The target was a two-component system response regulator from Bacteroidota.

Target sequence: MKHLPILIADDDEDDRFLIKAAFEECGSDIPLFFVQDGLELMQYLNNENAYTDASVYKQPSLILLDLNMPKKDGREIIQEMRANSNFKAIPIVVLSTSNAPSDIKTCYELGANSFITKPSSFEGLLEIIKNLQQFWFVTASLPQ

Starting minibinder sequence: QRQPIRKFGFVGPVEDEEDIEAIAEIYAEVFGLTEEERQEVLRTMRETRGDSEEFLRAMAEIFERVAAR

Predicted structure:
Amino acid sequence: MKHLPILIADDDEDDRFLIKAAFEECGSDIPLFFVQDGLELMQYLNNENAYTDASVYKQPSLILLDLNMPKKDGREIIQEMRANSNFKAIPIVVLSTSNAPSDIKTCYELGANSFITKPSSFEGLLEIIKNLQQFWFVTASLPQ
Amino acid sequence: QRQPIRKFGFVGPVEDEEDIEAIAEIYAEVFGLTEEERQEVLRTMRETRGDSEEFLRAMAEIFERVAAR
Repeated sequence: MKHLPILIADDDEDDRFLIKAAFEECGSDIPLFFVQDGLELMQYLNNENAYTDASVYKQPSLILLDLNMPKKDGREIIQEMRANSNFKAIPIVVLSTSNAPSDIKTCYELGANSFITKPSSFEGLLEIIKNLQQFWFVTASLPQ
Repeated sequence: QRQPIRKFGFVGPVEDEEDIEAIAEIYAEVFGLTEEERQEVLRTMRETRGDSEEFLRAMAEIFERVAAR
């Protein structure tokens, strides 16, 4: 009953810390990997640089993706993943500070599976993480 | 058949009625909603007024029903 990992891509150190804390508070045993920009995210997916051991850095079951990242932003990541037959089926959940309809529309047009506005509180983040776990790992079967 | 919903959406607080209508239109396009389902989305967004936890729960229920058909 081992889960494939969740990959979290977010350039904000505080957000990465809070997301990790929320998963721990929920009692999750799903492996988590964190990357801080879009370049590192692609290195992970391609098993390059620090991520060459594919038995450790497995293809994720889900990506939590920040939009505004250095080197390669989240919109570019969605495009590249959907164009690559190796990655096109990986669920992408955008986690952004925006609730603007144009941002939402663009992300879905590019191929995102979900668009979530970052909450302003840890309690809100906890609720989002609980719902993601229930929705993606308890209710739905994910591709392997 | 193991993936009852491949896509769903959550948004933060949305106060502007034009934004609410635009988002419901986006969801109808993205998820292939019927007009009845689009109207249910509109009503849900108006009722929750951007409470993201409540909106998340309500929208998940709608999308579960859409996936089941």

Binding was never measured, and every structure and outcome described here is a computed prediction.

When R2Q and I23N were applied to the starting binder, predicted binding went down. Ile23, in the binder's first helix, had packed against target Pro101 and Ile104, while Arg2, in its opening loop, only grazed target Ser141. The candidate could not be placed reliably on the target. A polar amide against that hydrophobic pair was the likelier cause, although the two substitutions were not separated.

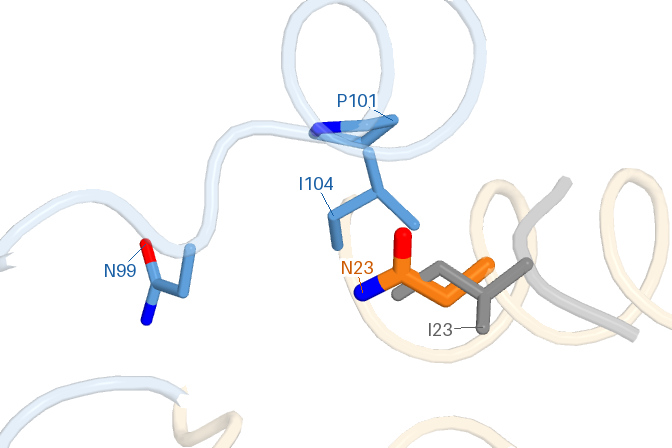
I23N beside target Asn99, Pro101 and Ile104, with the old side chain in gray, the new one in orange and target residues in blue. The close-ups each come from a single predicted structure, whose polar contacts are dashed; some don't hold up in repeat predictions, and the text doesn't count them.

The combination R2K, F8R, A22W and F31M seemed to hurt predicted binding, and the starting design remained the parent sequence. Phe8, on the binder's strand, had rested against target Phe135 and Trp136, and its first-helix residues Ala22 and Phe31 had met target Pro101 and Tyr108, respectively. No dependable pose emerged. A charge in the aromatic patch or a bulky ring in place of alanine could each have been responsible.

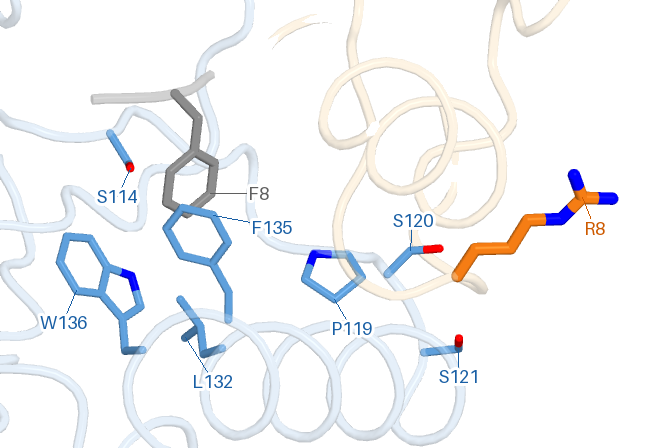
F8R laid onto the parent's pose, near target Leu132, Phe135 and Trp136.

After R2G and F8V, the computed affinity was about the same, and neither was kept. Binder Gly2 made no lasting contact. Binder Val8 retained the backbone hydrogen bonds to target Asn113 and Ser114, added one to Tyr108, and still packed on Phe135, though no longer on Trp136. This suggested that a smaller hydrophobic residue could serve here while the backbone pairing survived.

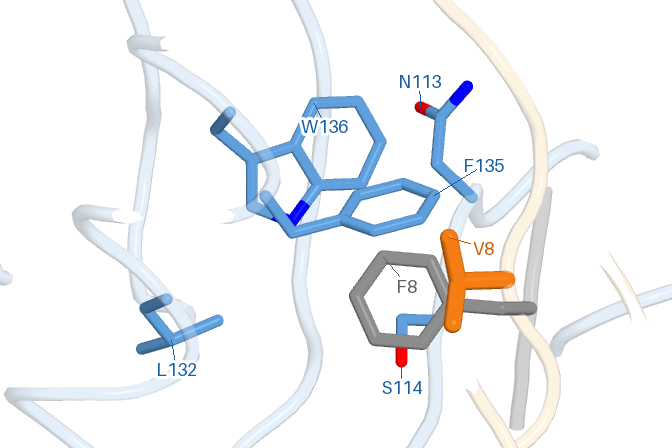
F8V with target Asn113, Ser114, Phe135 and Trp136.

The candidate carrying K7R, S52A and I62L was predicted to bind less tightly than the parent sequence. Lys7, in the binder's opening loop, had leaned on target Asn113, whereas Ser52 and Ile62, in its third helix, had no consistent partner. The new binding mode was uncertain, and the old contacts did not explain why such mild changes hurt.

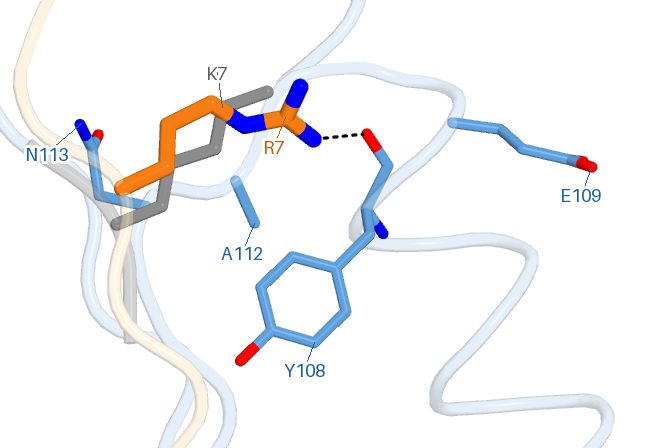
K7R near target Tyr108, Glu109, Ala112 and Asn113.

V30R with E53K was flagged in the prediction as probably looser than the parent sequence. Binder Val30, in the first helix, had packed on target Tyr108, and binder Glu53, in the third, had brushed target Glu123, Gly124 and Glu127. Lysine might have suited those acidic neighbours, but the candidate found no clear placement. Losing valine's compact contact with the tyrosine may have outweighed any benefit.

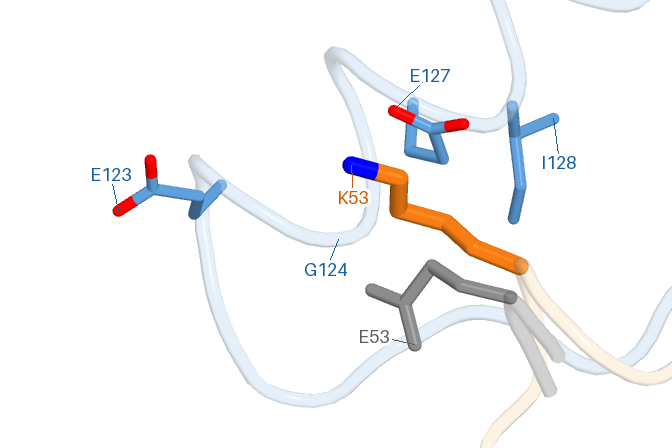
E53K overlaid on the parent's pose, with target Glu123, Gly124 and Glu127.

For the Q3Y, P4H, R6N and E53R candidate, the modelled affinity declined. In the binder's opening loop, Gln3 had been free, Pro4 had packed on target Ala140, and Arg6 had skimmed target Asn113 and Trp136. With no trustworthy pose, the cause stayed open. A positive charge at binder position 53 had again failed to bring a gain, though again in company.

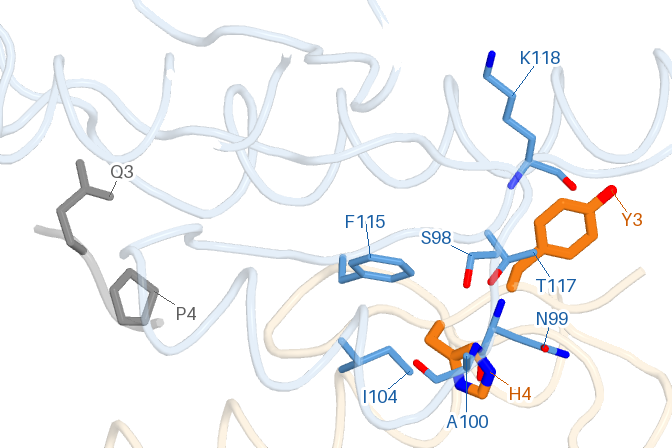
Q3Y and P4H laid onto the parent's pose, with target Asn99, Ile104, Phe115 and Thr117.

With P4N, I23N and I26Y applied, binding was expected to go down. All three removed nonpolar binder residues that had touched the target: Pro4 at Ala140, Ile23 at Pro101 and Ile104, and Ile26 at Pro101 and Lys105. The complex was left unresolved. This second setback involving I23N fitted a need for aliphatic side chains on that face of the first helix, without proving it.

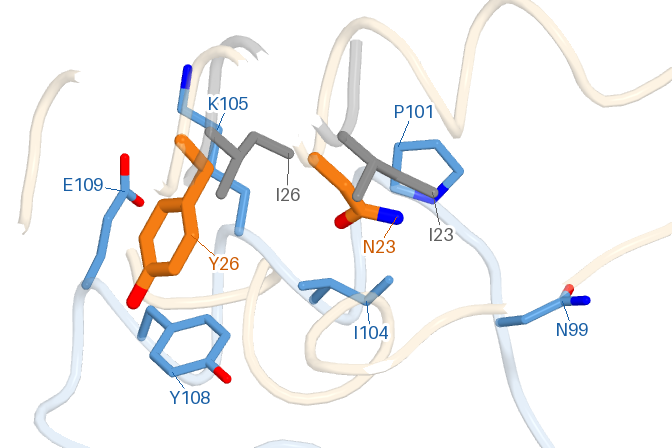
I26Y and I23N superimposed on the parent's pose, near target Pro101, Ile104 and Lys105.

The set K7M, F10I, E53L and L56I seemed to help predicted binding greatly, and this candidate became the parent sequence. Where binder Lys7 had only leaned on target Asn113, Met7 made backbone hydrogen bonds to target Tyr108, Asn113 and Ser114 and packed on Ser114 and Phe135. On the binder's strand, Ile10 paired with the backbone of target Thr117, whereas Phe10 had paired with target Phe115, and binder Phe8 lost its packing on target Phe135 and Trp136.

In the binder's third helix, Leu53 packed on target Glu123 and Glu127, while position 56 exchanged target Asn131 for Gly124, Glu127 and Ile128. The unchanged binder Arg57 gained a salt bridge to target Glu127. Removing a negative charge beside two glutamates plausibly let the helix settle, but no single substitution could be credited.

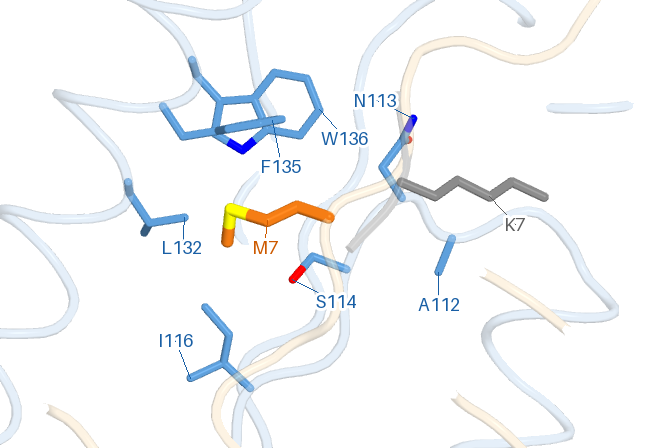
K7M with target Asn113, Ser114, Phe135 and Trp136.

After R6L and D19I, the predicted affinity was far lower than that of the new parent sequence. Binder Arg6 had hydrogen-bonded to the backbone of target Tyr108 and packed on Asn113, and binder Asp19, in the first helix, had lain against target Pro101. The candidate had no settled pose. Leucine's side chain cannot donate a hydrogen bond, which may have contributed.

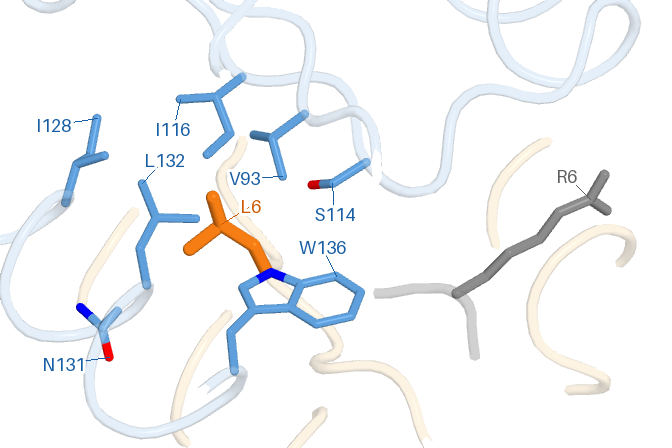
R6L laid onto the parent's pose, with target Ser114, Ile116, Leu132 and Trp136.

The complex with the D19E, I26K and F63Y candidate was modelled as much less tight than the parent's. Binder Asp19 and Ile26 had shared target Pro101, and Phe63, in the binder's third helix, had packed on target Phe135. No reliable arrangement replaced these contacts. Because binder Ile26 had also touched target Lys105, a lysine there may have traded packing for charge repulsion.

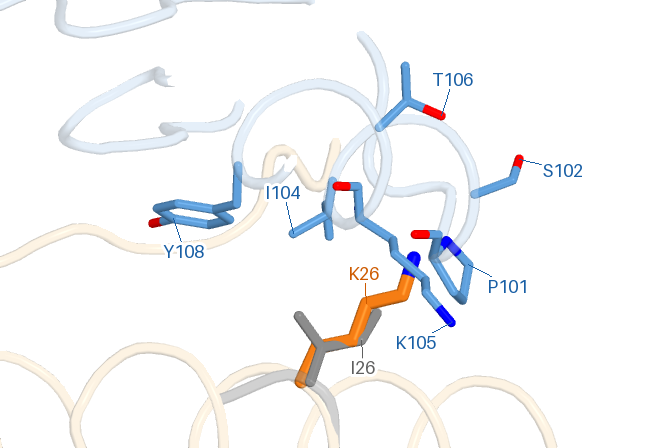
I26K overlaid on the parent's pose, beside target Pro101, Ile104 and Lys105.

I23Q, F31L, I56T and F63W were together flagged as probably far looser than the parent sequence in the model. They altered the binder's packing on target Pro101 and Ile104, on Tyr108, around Ile128, and on Phe135, respectively, and the candidate could not be positioned with confidence. Two isoleucines turned polar and two phenylalanines changed size, so the damage could have come from either helix.

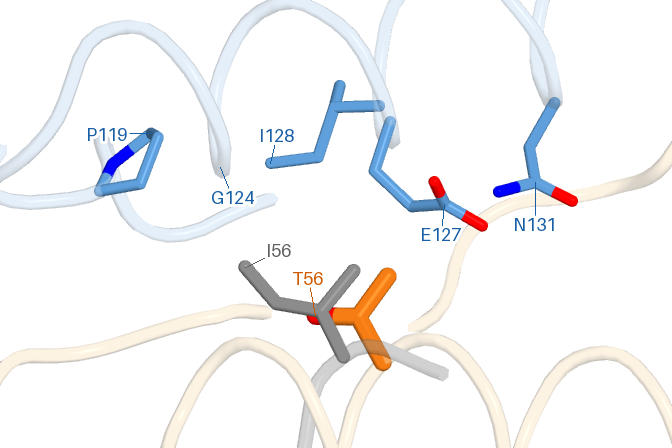
I56T laid onto the parent's pose, near target Gly124, Glu127 and Ile128.

For the P4Y, V30K and I56T candidate, the computed affinity declined sharply. Binder Pro4 had by then only grazed target Asn113, so suspicion fell on the charge replacing Val30 against target Tyr108 and the hydroxyl introduced near target Ile128. The pose was undetermined, but both readings agreed with earlier losses involving polar residues at binder positions 30 and 56.

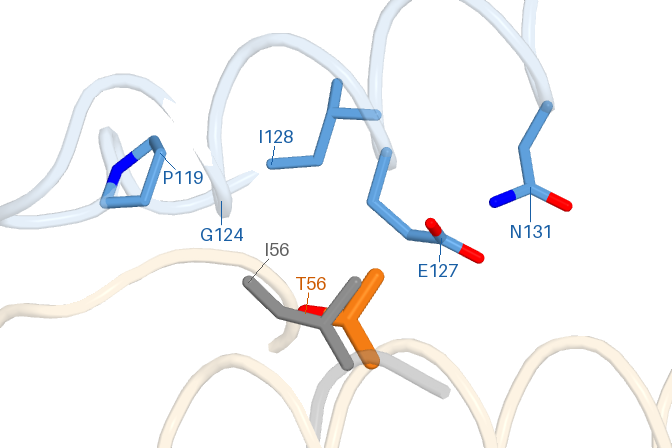
I56T superimposed on the parent's pose, with target Pro119, Gly124, Glu127, Ile128 and Asn131.

When I26L and F31W were applied, predicted binding went down steeply. Binder Ile26 had fitted against target Pro101 and Lys105, and binder Phe31 against target Tyr108. Both replacements were hydrophobic, yet no convincing complex formed. The first helix therefore appeared sensitive to shape, whether through the shifted branch of leucine or the larger ring of tryptophan.

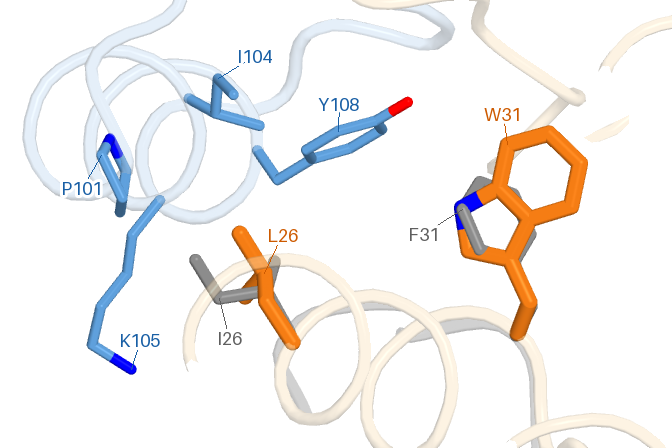
I26L and F31W with target Pro101, Ile104, Lys105 and Tyr108.

The pair P4R and S52E seemed to help modelled binding, and both entered the parent sequence. Binder Arg4 only brushed target Asn113, as the proline had. In the binder's third helix, Ser52 had lacked a steady partner, but Glu52 packed on target Pro119 and Ser120 and hydrogen-bonded to Ser120, including its backbone, and to Ser121. Binder Ile10 also gained packing on target Ile128. A longer side chain bringing a carboxylate to this loop's hydrogen-bond donors was the likeliest explanation, although S52E was never tried alone.

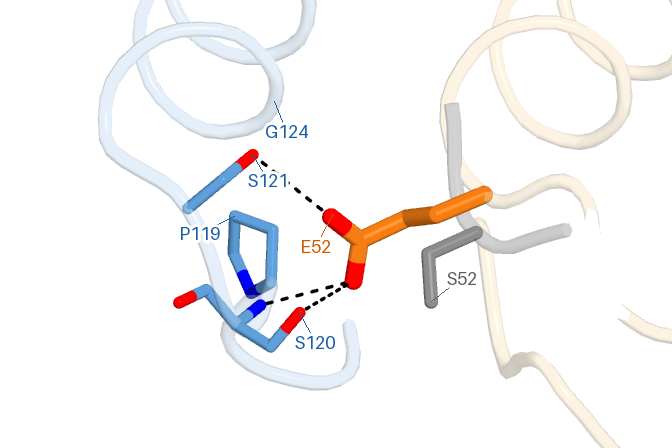
S52E with target Pro119, Ser120, Ser121 and Gly124.

After I5P and I10V, the expected affinity was essentially unchanged, and the parent sequence stood. In the binder's loop, Pro5 kept Ile5's contacts with target Asn113 and Trp136 but lost those with Phe135 and Ala140. Binder Val10 still paired with target Thr117 and packed on Ile128, while losing a backbone bond that Ile10 had by then formed with target Phe115. A smaller beta-branched residue apparently sufficed on the strand.

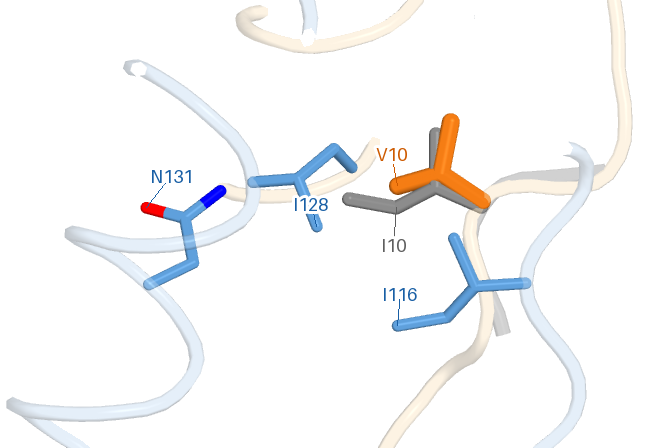
I10V near target Ile116, Ile128 and Asn131.

The I23Y and I26L candidate was predicted to bind far less tightly than the parent sequence. Binder Tyr23 kept target Pro101 and gave up Ile104, instead packing on Asn99 and hydrogen-bonding to its backbone. Binder Leu26 touched target Pro101, Ile104 and Lys105, and binder Glu29 gained a salt bridge to that lysine. However, binder Asp19 and Ala22 both lost target Pro101, suggesting that the new contacts came at the cost of the helix's close fit.

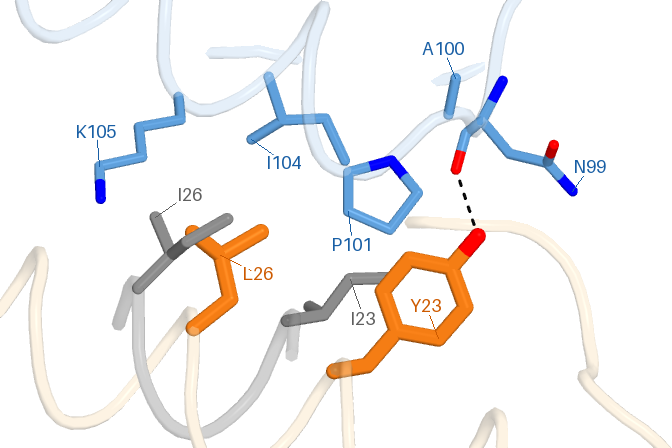
I23Y and I26L with target Asn99, Pro101, Ile104 and Lys105.

Q3R, V11P and A28Y were flagged by the prediction as probably tighter than the parent sequence, and were kept. Binder position 3 went from packing on target Arg82 to grazing Thr139. Just past the binder's strand, Val11 had packed on target Ile104, whereas Pro11 only skimmed that residue, target Asn99 and Thr117. Position 28, in the binder's first helix, held no steady contact before or after. Elsewhere, binder Arg6 took over from Ile5 on target Phe135, and binder Met7 gained packing on target Tyr108 and Asn113. Proline may have stiffened its loop, but the contacts did not clearly explain the gain.

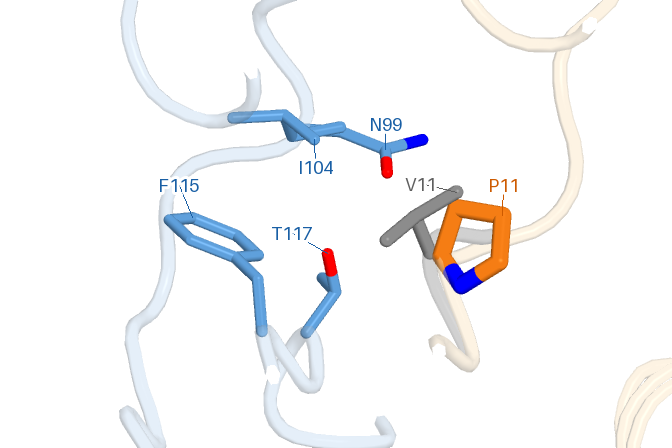
V11P near target Asn99, Ile104, Phe115 and Thr117.

That candidate was the best overall and was predicted to bind far better than the start, with a confidently modelled interface. It carried Q3R, P4R, K7M, F10I, V11P, A28Y, S52E, E53L and L56I.

Final sequence: QRRRIRMFGIPGPVEDEEDIEAIAEIYYEVFGLTEEERQEVLRTMRETRGDELEFIRAMAEIFERVAAR

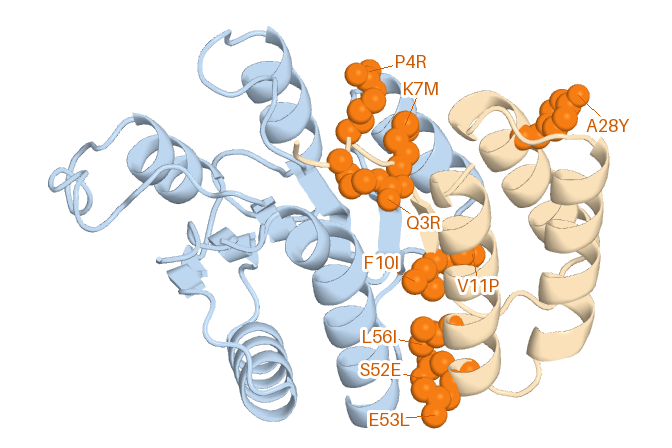
The whole final complex, with the target in pale blue, the binder in pale orange and side chains that differ from the start as orange spheres.

Against this target, the predictions favored a binder strand whose backbone paired with target Asn113, Phe115 and Thr117 through positions 8 and 10. Hydrophobic side chains suited both, with Phe8 on target Phe135 and Trp136 and Ile10 on target Ile128, and valine was tolerated at each when tried. Just before the strand, binder Met7 packed on target Tyr108 and Asn113. In the binder's first helix, they favored the original close fit: Asp19, a small Ala22, Ile23 and Ile26 around target Pro101, and Val30 and Phe31 on target Tyr108. In its third helix, they favored glutamate at 52 for target Ser120 and Ser121, aliphatic residues at 53 and 56 along target Glu123 to Ile128, and arginine at 57 opposite target Glu127.

The changes to avoid, all inferred from candidates with several substitutions, were polar or charged side chains at binder positions 8, 23, 26, 30 and 56, and bulkier or differently branched ones where the first helix met target Pro101 and Tyr108.